Biochemist: What surface does this antibody Fv cover on its target, the ASCH domain-containing protein?

Structural biologist: A patch of helices, strands and loops that mixes asparagines, tyrosines and charges of both signs. Every structure and every judgement of binding here comes from computation, with no experimental measurement behind it.

Biochemist: The target sequence is: MKYNMNLNNGPFKSIKNGTKVIELRLNDEKRKLLKVGDEIEFTNRDTNEKLLVDIINLYNYASFDELYKHFDKIEMGYTADEVADPKDMETYYSKEEQEKYGVLGIKIKVKSRR

The starting Fv is: VH: QVQLQESGPGLVKPSETLSLTCTVSGFIIKGDRLHWVRQAPGKGLEWLGVINYEGITNYNTPFTSRLTISVDTSKNQFSLKLSSVTAADTAVYYCARSIHDDGYHWGQGTLVTVSS VL: EIVLTQSPDFQSVTPKEKVTITCRASQSIDMDLHWYQQKPDQSPKLLIKHAAVLDSGIPSRFSGSGSGTDFTLTINSLEAEDAATYYCQQVAGSLDTFGQGTKLEIK

In silico complex, binder last:
Amino acid sequence: MKYNMNLNNGPFKSIKNGTKVIELRLNDEKRKLLKVGDEIEFTNRDTNEKLLVDIINLYNYASFDELYKHFDKIEMGYTADEVADPKDMETYYSKEEQEKYGVLGIKIKVKSRR
Amino acid sequence: QVQLQESGPGLVKPSETLSLTCTVSGFIIKGDRLHWVRQAPGKGLEWLGVINYEGITNYNTPFTSRLTISVDTSKNQFSLKLSSVTAADTAVYYCARSIHDDGYHWGQGTLVTVSS
Amino acid sequence: EIVLTQSPDFQSVTPKEKVTITCRASQSIDMDLHWYQQKPDQSPKLLIKHAAVLDSGIPSRFSGSGSGTDFTLTINSLEAEDAATYYCQQVAGSLDTFGQGTKLEIK
């Protein structure tokens, strides 16, 4: 199965170059459809470039506070000089949303381009 | 909760440049897309354009020759300049922020009137 | 350009009844559609994201459905405070565009 998801330029480039391997989302109804072995086609929202990845694993947690304990910051898309703070995700996903849906780490591997 | 605030002159003369600033409470972060949307009196929402953290812009087609959006992440601000305005540019101007393809978080809006 | 066409433009409805508003996209946008409510002199308020996901704090009488080109916002039992204008928005392309709006008023 192939799913479509969108990314800003920064995260898109980090996935494309292989440094970011964990995408972070709310485990909402759209994300609950994802399965290991399926594909995601990412669209860069800023450039329209597309990138095809495999879903290697899916990690469910109650909150980003918990999720951040399990992954290296580089894997999640931080640079070496940044501090990985789960509060950064509250800008996107409120605590109420995290409590309602849970959170999802999506481990991905870039495929050959189309 | 007011996370974005528009500021700028409420009155602009025809043929001049409309200039607005949006201040983001907290920080502009690398995942942000920062939008301008307007609404003429009694009319619908009209998307003007977007800028990301890195300064990449996309403008709605009718505005490509008149619109400039810029971002200053050190001040947590982004701005709109719309040149050569007419009465048709009278509207409430909203700034908004989003991540990836999620919904917008809107400012309060500011009315800009174009009148001589 | 992706064009969103809402139907109806205007609807006068009785409280407690079911209301359906549709949004049709000129090309497939998968589930990349949001719904907003706007009351006079207010900023738009996000209701539904990704076609069907209820935003935090939105009453359960609101729901969204659809994918591809045809989308529906449903209010299962209309309340007086639901009188407003409703907009769909696509976020699939490089331009984020809105439908023309649907105004609901209470009989």

Numbering runs sequentially along each chain, without an antibody scheme. Binder residues carry HC or LC for the heavy or light chain; the others are the target's.

HC Ile29 rests against Tyr92, and LC Asp32 forms a salt bridge with target Lys30. If HC I29V + LC D32T were made, would you call the result a stronger or weaker binder?

Structural biologist: Neither; predicted binding is comparable, so the start remains the running best. HC Val29 still reaches Tyr92, and LC Thr32 hydrogen bonds to target Lys30. Keeping both partners may be enough.

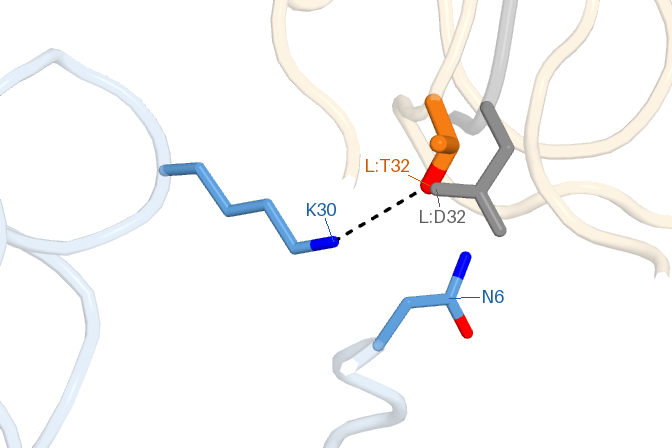
LC D32T beside target Asn6 and Lys30, with the old side chain gray, the new one orange and target residues blue. These views use one predicted model apiece and draw its polar contacts as dashes; the discussion ignores those that don't recur across predictions.

Biochemist: HC Arg97, in CDR-H3, only grazes Thr91. Could HC R97P cost the binder some of its grip?

Structural biologist: No, the modelled grip stays as before, and the substitution is not kept. Proline has no lasting target contact, but there is probably little to lose here in this design.

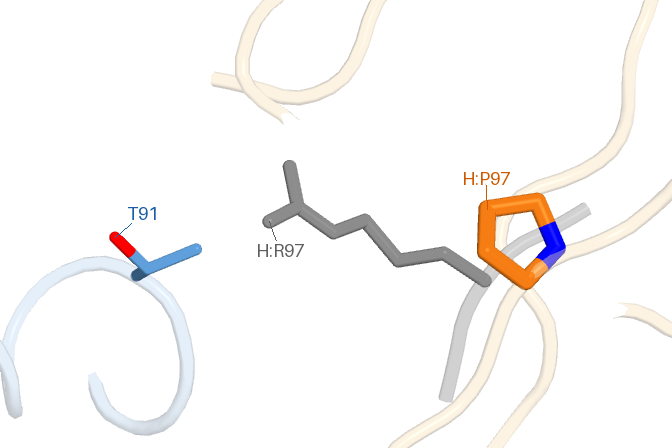
HC R97P with target Thr91.

Biochemist: In CDR-H1, HC Asp32 brushes Asn8 and Tyr92. HC Arg33 lies against Asn8 and the like-charged Arg45, bonds to the latter's backbone and pairs with Asp46. What's the verdict on HC D32L + HC R33L?

Structural biologist: Unfavourable, with weaker predicted binding. No reliable pose emerges, so I can't describe new contacts. Leucine cannot replace the salt bridge to Asp46, which may matter, though the two substitutions aren't separated.

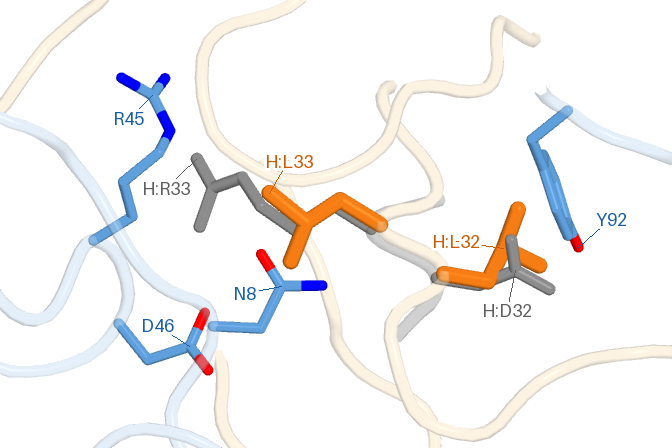
HC D32L + HC R33L with target Asn8, Arg45, Asp46 and Tyr92.

Biochemist: HC Gly31, in the same loop, hydrogen bonds to Asn8 through its backbone. Would HC G31F tighten or loosen the grip?

Structural biologist: Tighten it greatly, the prediction says, and this becomes the running best. The backbone bond survives, while the ring settles against Pro11, Tyr78 and Met89. It probably buries a hydrophobic patch that glycine, having no side chain, leaves uncovered.

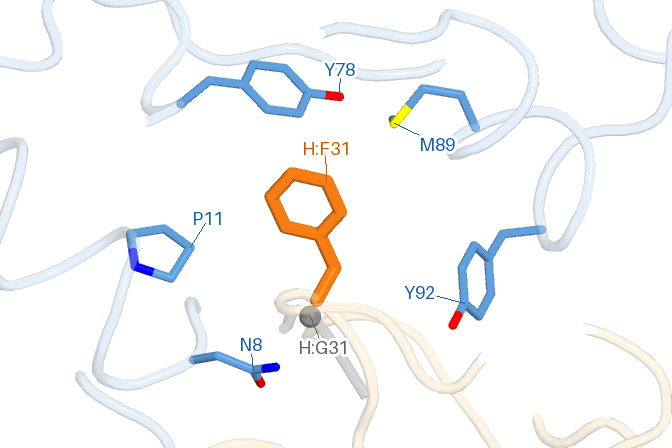
HC G31F among target Asn8, Pro11, Tyr78, Met89 and Tyr92.

Biochemist: With HC Phe31 carried forward, HC Asp32 hydrogen bonds to Tyr92 and, by its backbone, to Asn8. HC Ile99 in CDR-H3 leans on Tyr92. With HC D32L + HC I99Y, is binding tightened or loosened?

Structural biologist: Seemingly neither in the model, so the pair is set aside. HC Leu32 touches Tyr92, and HC Tyr99 meets Tyr92 and Tyr93. The extra packing may offset the hydrogen bonds that Tyr92 loses from HC Asp32 and HC Arg97.

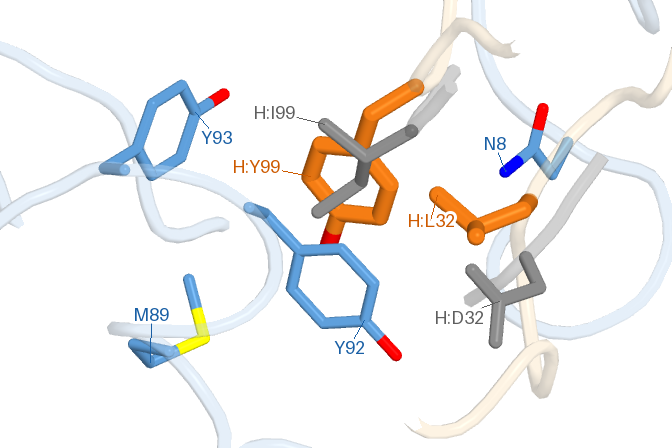
HC D32L + HC I99Y with target Asn8, Met89, Tyr92 and Tyr93.

Biochemist: HC Asp101 in CDR-H3 hydrogen bonds to Asn6 and forms salt bridges with Arg25 and Arg31. LC Val53 in CDR-L2 contacts Asp28 and Tyr101. Would HC D101Q + LC V53K make a stronger or weaker binder?

Structural biologist: Much weaker, as computed. The pose shifts, with HC Gln101 against Arg45 and LC Lys53 paired with Glu97. I suspect the loss of a negative charge beside the target's arginines, though the lysine could contribute.

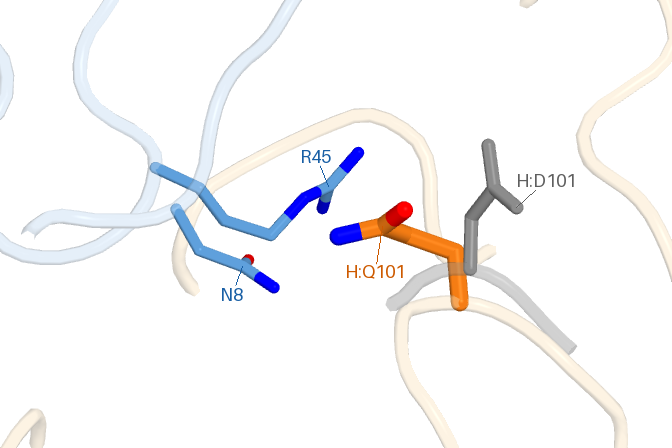
HC D101Q near target Asn8 and Arg45, with the old binder laid onto the new pose.

Biochemist: HC Asp32 bonds to Asn8 and Tyr92, and the backbone of LC Leu54, in CDR-L2, bonds to Tyr101. Could HC D32G + LC L54I cost some grip?

Structural biologist: Yes, the predicted grip loosens. Neither new residue holds a steady contact, and the binder shifts. Glycine may make CDR-H1 too flexible, which would fit leucine being tolerated there earlier, but each of those changes comes with a partner.

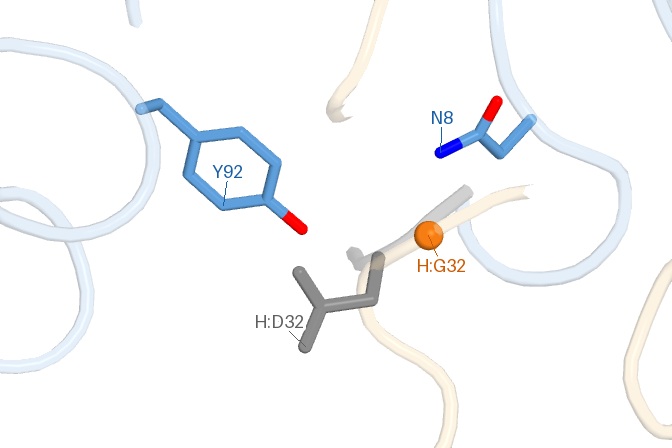
HC D32G with target Asn8 and Tyr92.

Biochemist: LC Asp55 in CDR-L2 sits near the like-charged Glu97, while HC Asp101 engages Asn6, Arg25 and Arg31. What's the verdict on HC D101P + LC D55T?

Structural biologist: Very unfavourable, with far weaker predicted binding and a different pose. HC Pro101 lands on Tyr92, and LC Thr55 has no stable partner. Any relief of repulsion seems outweighed, plausibly by again losing HC Asp101.

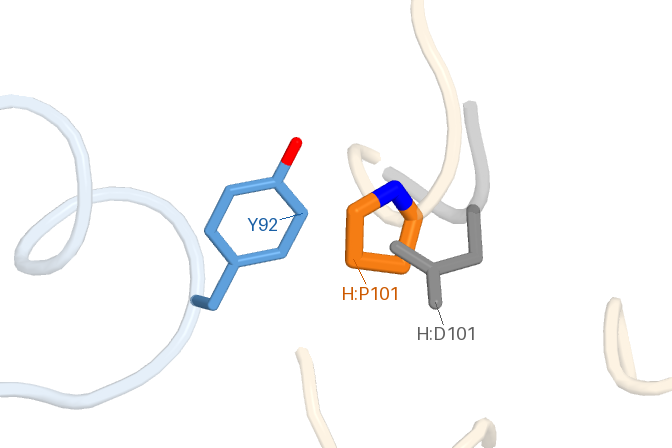
HC D101P near target Tyr92, with the old binder laid onto the new pose.

Biochemist: LC Val91 in CDR-L3 makes a backbone hydrogen bond to Arg45. Would LC V91E tighten or loosen the grip?

Structural biologist: Loosen it sharply, in the model. Yet glutamate keeps that bond, adds a backbone bond to Asn6 and forms a salt bridge with Arg45, so its own contacts don't explain the result. Burying another charge may be costly, and HC Asp101 does lose its bond to the Asn6 backbone.

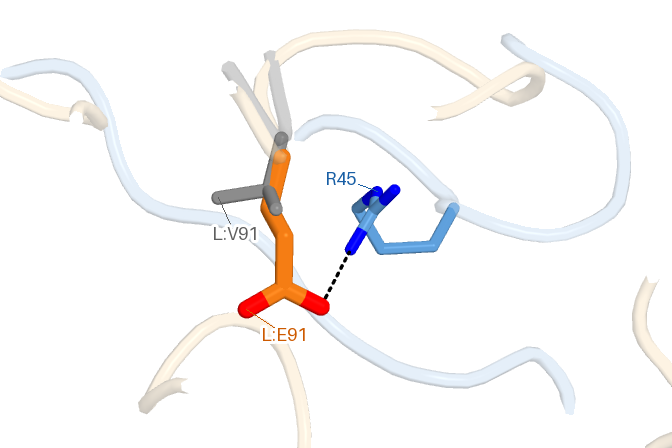
LC V91E beside target Arg45.

Biochemist: HC Phe31 lies against Pro11, Tyr78 and Met89. With HC F31Y, is binding tightened or loosened?

Structural biologist: Loosened, by the look of the prediction, so phenylalanine stays. Tyrosine retains Pro11 and the backbone bond to Asn8 but gives up Tyr78 and Met89. Its hydroxyl probably fits poorly in that nonpolar patch.

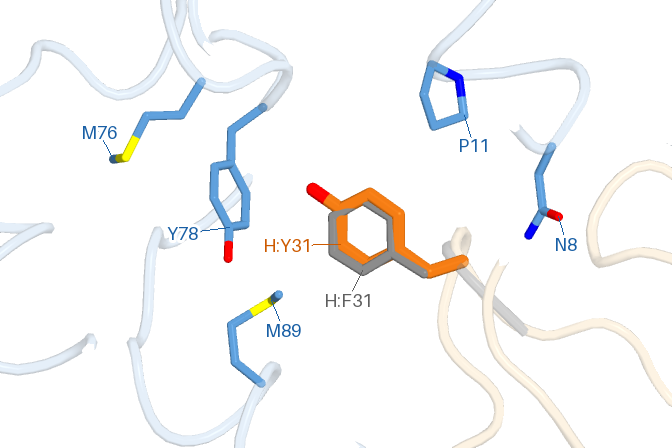
HC F31Y among target Asn8, Pro11, Met76, Tyr78 and Met89.

Biochemist: LC Asp96 in CDR-L3 forms a salt bridge with Arg45. If LC D96N were made, would you expect a stronger or weaker binder?

Structural biologist: Far weaker is the prediction, with no dependable pose to inspect. Asparagine is nearly the same shape but neutral, which suggests that the charge facing Arg45 is what counts.

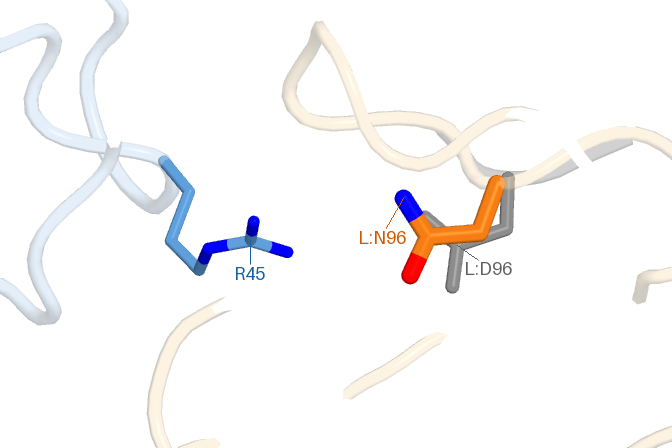
LC D96N with target Arg45.

Biochemist: HC Lys30 in CDR-H1 pairs with Glu82 and bonds to the Gly77 backbone. HC Arg33 touches Asn8 and Arg45 and pairs with Asp46. Could HC K30R + HC R33W cost some grip?

Structural biologist: Yes, the computed grip loosens a great deal. HC Arg30 keeps the old partners and adds Gly10. HC Trp33 contacts Leu7, Asn8 and Arg45, but the Asp46 salt bridge is gone, and HC His100 loses its contact with Leu7 and its bond to Arg45. The bulky, neutral ring looks the likelier cause.

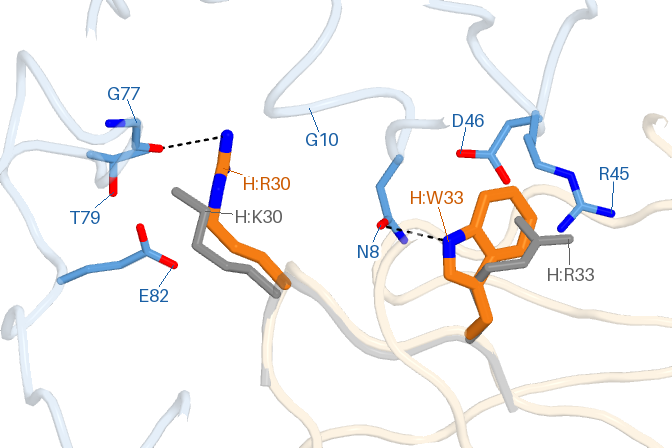
HC K30R + HC R33W with target Asn8, Gly10, Arg45, Asp46, Gly77 and Glu82.

Biochemist: HC Ile99 rests on Tyr92, and LC Ser94 in CDR-L3 hydrogen bonds to Asn48. What's the verdict on HC I99F + LC S94T?

Structural biologist: Favourable: predicted binding improves, and both join the running best. HC Phe99 spans Met89, Tyr92 and Tyr93, while LC Thr94 sits against Asp46 and Asn48. Broader packing at either site could be responsible; a ring is a natural match for methionine and tyrosines.

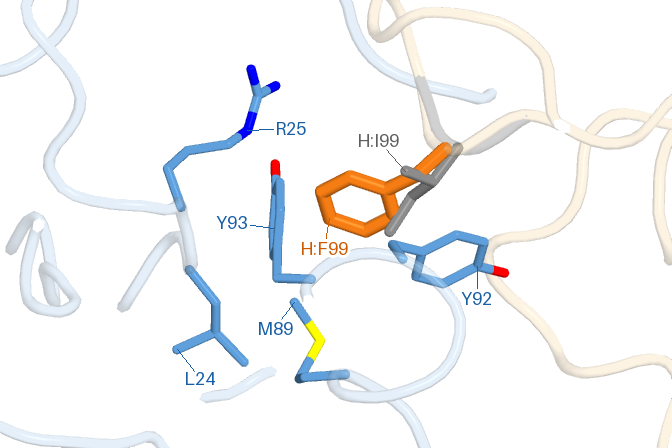
HC I99F among target Leu24, Arg25, Met89, Tyr92 and Tyr93.

Biochemist: In that design, HC Lys30 still engages Gly77 and Glu82. Would HC K30R alone tighten or loosen the grip?

Structural biologist: Neither, likely, going by the model, so lysine stays. Arginine bonds to the Gly10 and Gly77 backbones and touches Thr79 and Glu82, but lacks the salt bridge, perhaps an even trade. That points further to HC Trp33 as the problem in the earlier pair, although the background differs.

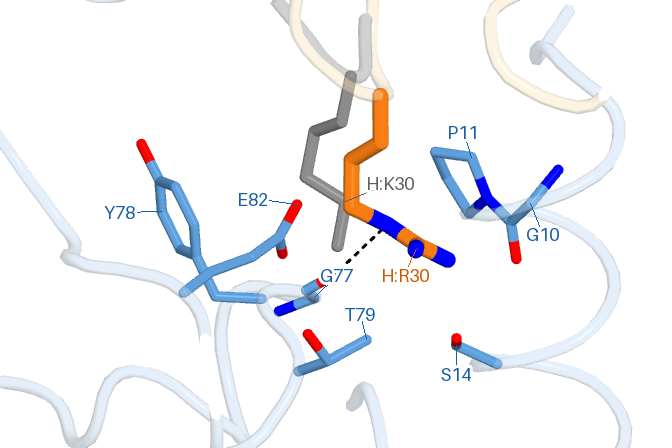
HC K30R with target Gly10, Gly77, Thr79 and Glu82.

Biochemist: HC Arg97 now lies against Thr91 and Tyr92, while LC Asp30 in CDR-L1 scarcely reaches Asn4. With HC R97N + LC D30N, is binding tightened or loosened?

Structural biologist: Loosened, by the look of the model. LC Asn30 hydrogen bonds to Asn4, but HC Asn97 has no steady contact. HC Phe31 also loses Tyr78, and HC Asp101 its salt bridge to Arg31. HC Arg97 may matter more here than in the proline step, where it hardly meets the target, though the light chain substitution could share the blame.

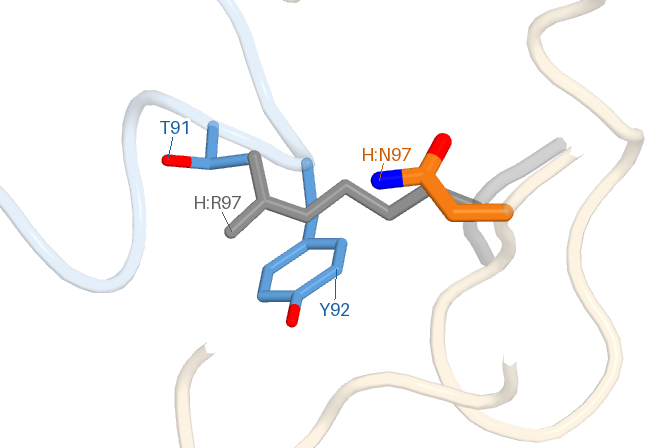
HC R97N with target Thr91 and Tyr92.

Biochemist: LC Ala92 in CDR-L3 just skims Asn6 and Arg45. Would you call LC A92T a stronger or weaker binder?

Structural biologist: Neither; it is predicted to be comparable and is not kept. Threonine skims the same residues, so its extra atoms apparently find little to do.

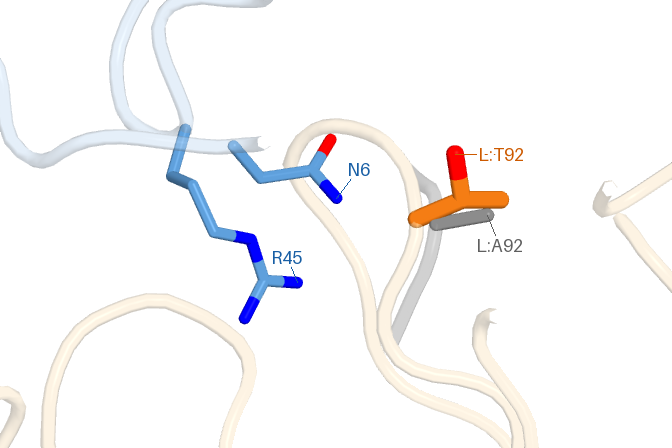
LC A92T near target Asn6 and Arg45.

Biochemist: HC Phe99 contacts Met89, Tyr92 and Tyr93, and LC Ala52 in CDR-L2 has no regular partner. Could HC F99Y + LC A52I cost some grip?

Structural biologist: No, the predicted grip tightens, making this the running best. HC Tyr99 keeps the ring contacts, adds Arg25 and hydrogen bonds to the Leu24 backbone, while LC Ile52 reaches Glu29. Either could supply the gain. Unlike that of HC Tyr31, this hydroxyl appears to find a partner. The earlier neutral step with HC Tyr99 lacks that bond and also replaces HC Asp32.

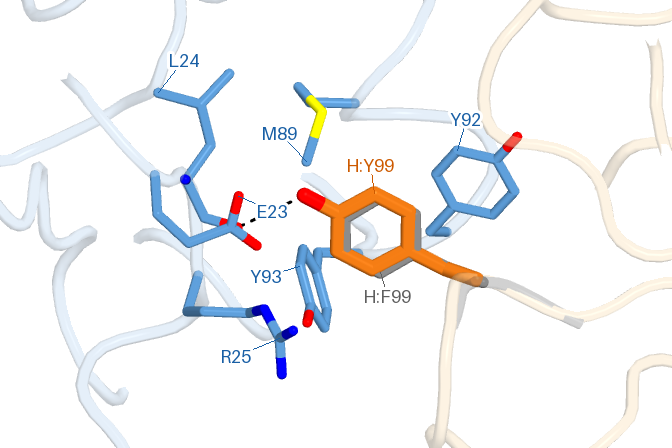
HC F99Y among target Leu24, Arg25, Met89, Tyr92 and Tyr93.

Biochemist: Which design comes out best overall?

Structural biologist: That one, which carries HC G31F + HC I99Y + LC A52I + LC S94T relative to the start. Its predicted binding is far better than the start's, and its interface is modelled with confidence.

Its sequence is: VH: QVQLQESGPGLVKPSETLSLTCTVSGFIIKFDRLHWVRQAPGKGLEWLGVINYEGITNYNTPFTSRLTISVDTSKNQFSLKLSSVTAADTAVYYCARSYHDDGYHWGQGTLVTVSS VL: EIVLTQSPDFQSVTPKEKVTITCRASQSIDMDLHWYQQKPDQSPKLLIKHAIVLDSGIPSRFSGSGSGTDFTLTINSLEAEDAATYYCQQVAGTLDTFGQGTKLEIK

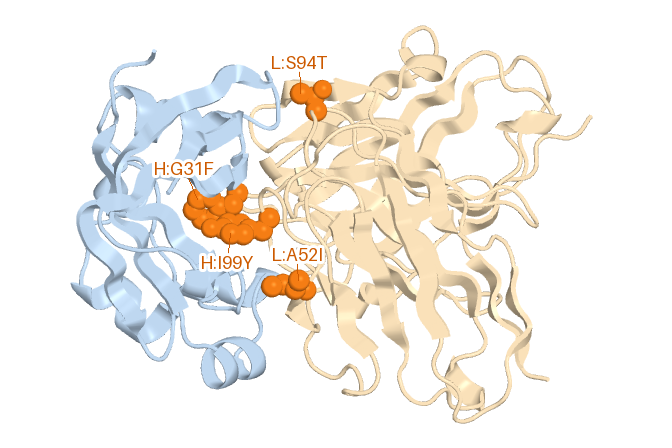
The whole final complex, with the target pale blue, the binder pale orange and side chains that differ from the start as orange spheres.

Biochemist: So what does this target want from a binder?

Structural biologist: The predictions favour aromatic packing alongside precisely placed charges. The clearest gain is phenylalanine at HC 31, covering Pro11, Tyr78 and Met89. They also favour a ring at HC 99 against Met89, Tyr92 and Tyr93, with tyrosine able to reach the Leu24 backbone, though that credit is shared with LC Thr94 and LC Ile52.

Among the charges, they favour keeping LC Asp96 opposite Arg45. Paired substitutions suggest also keeping HC Asp101 for Arg25 and Arg31, HC Arg33 for Asp46 and, less certainly, HC Asp32 and HC Arg97 beside Tyr92. HC 30 accepts lysine or arginine, and LC 92 alanine or threonine.

They argue against neutralising LC Asp96, HC Asp101 or HC Arg33, adding a hydroxyl to HC Phe31, or putting glutamate at LC 91, where even a new salt bridge comes with much weaker predicted binding.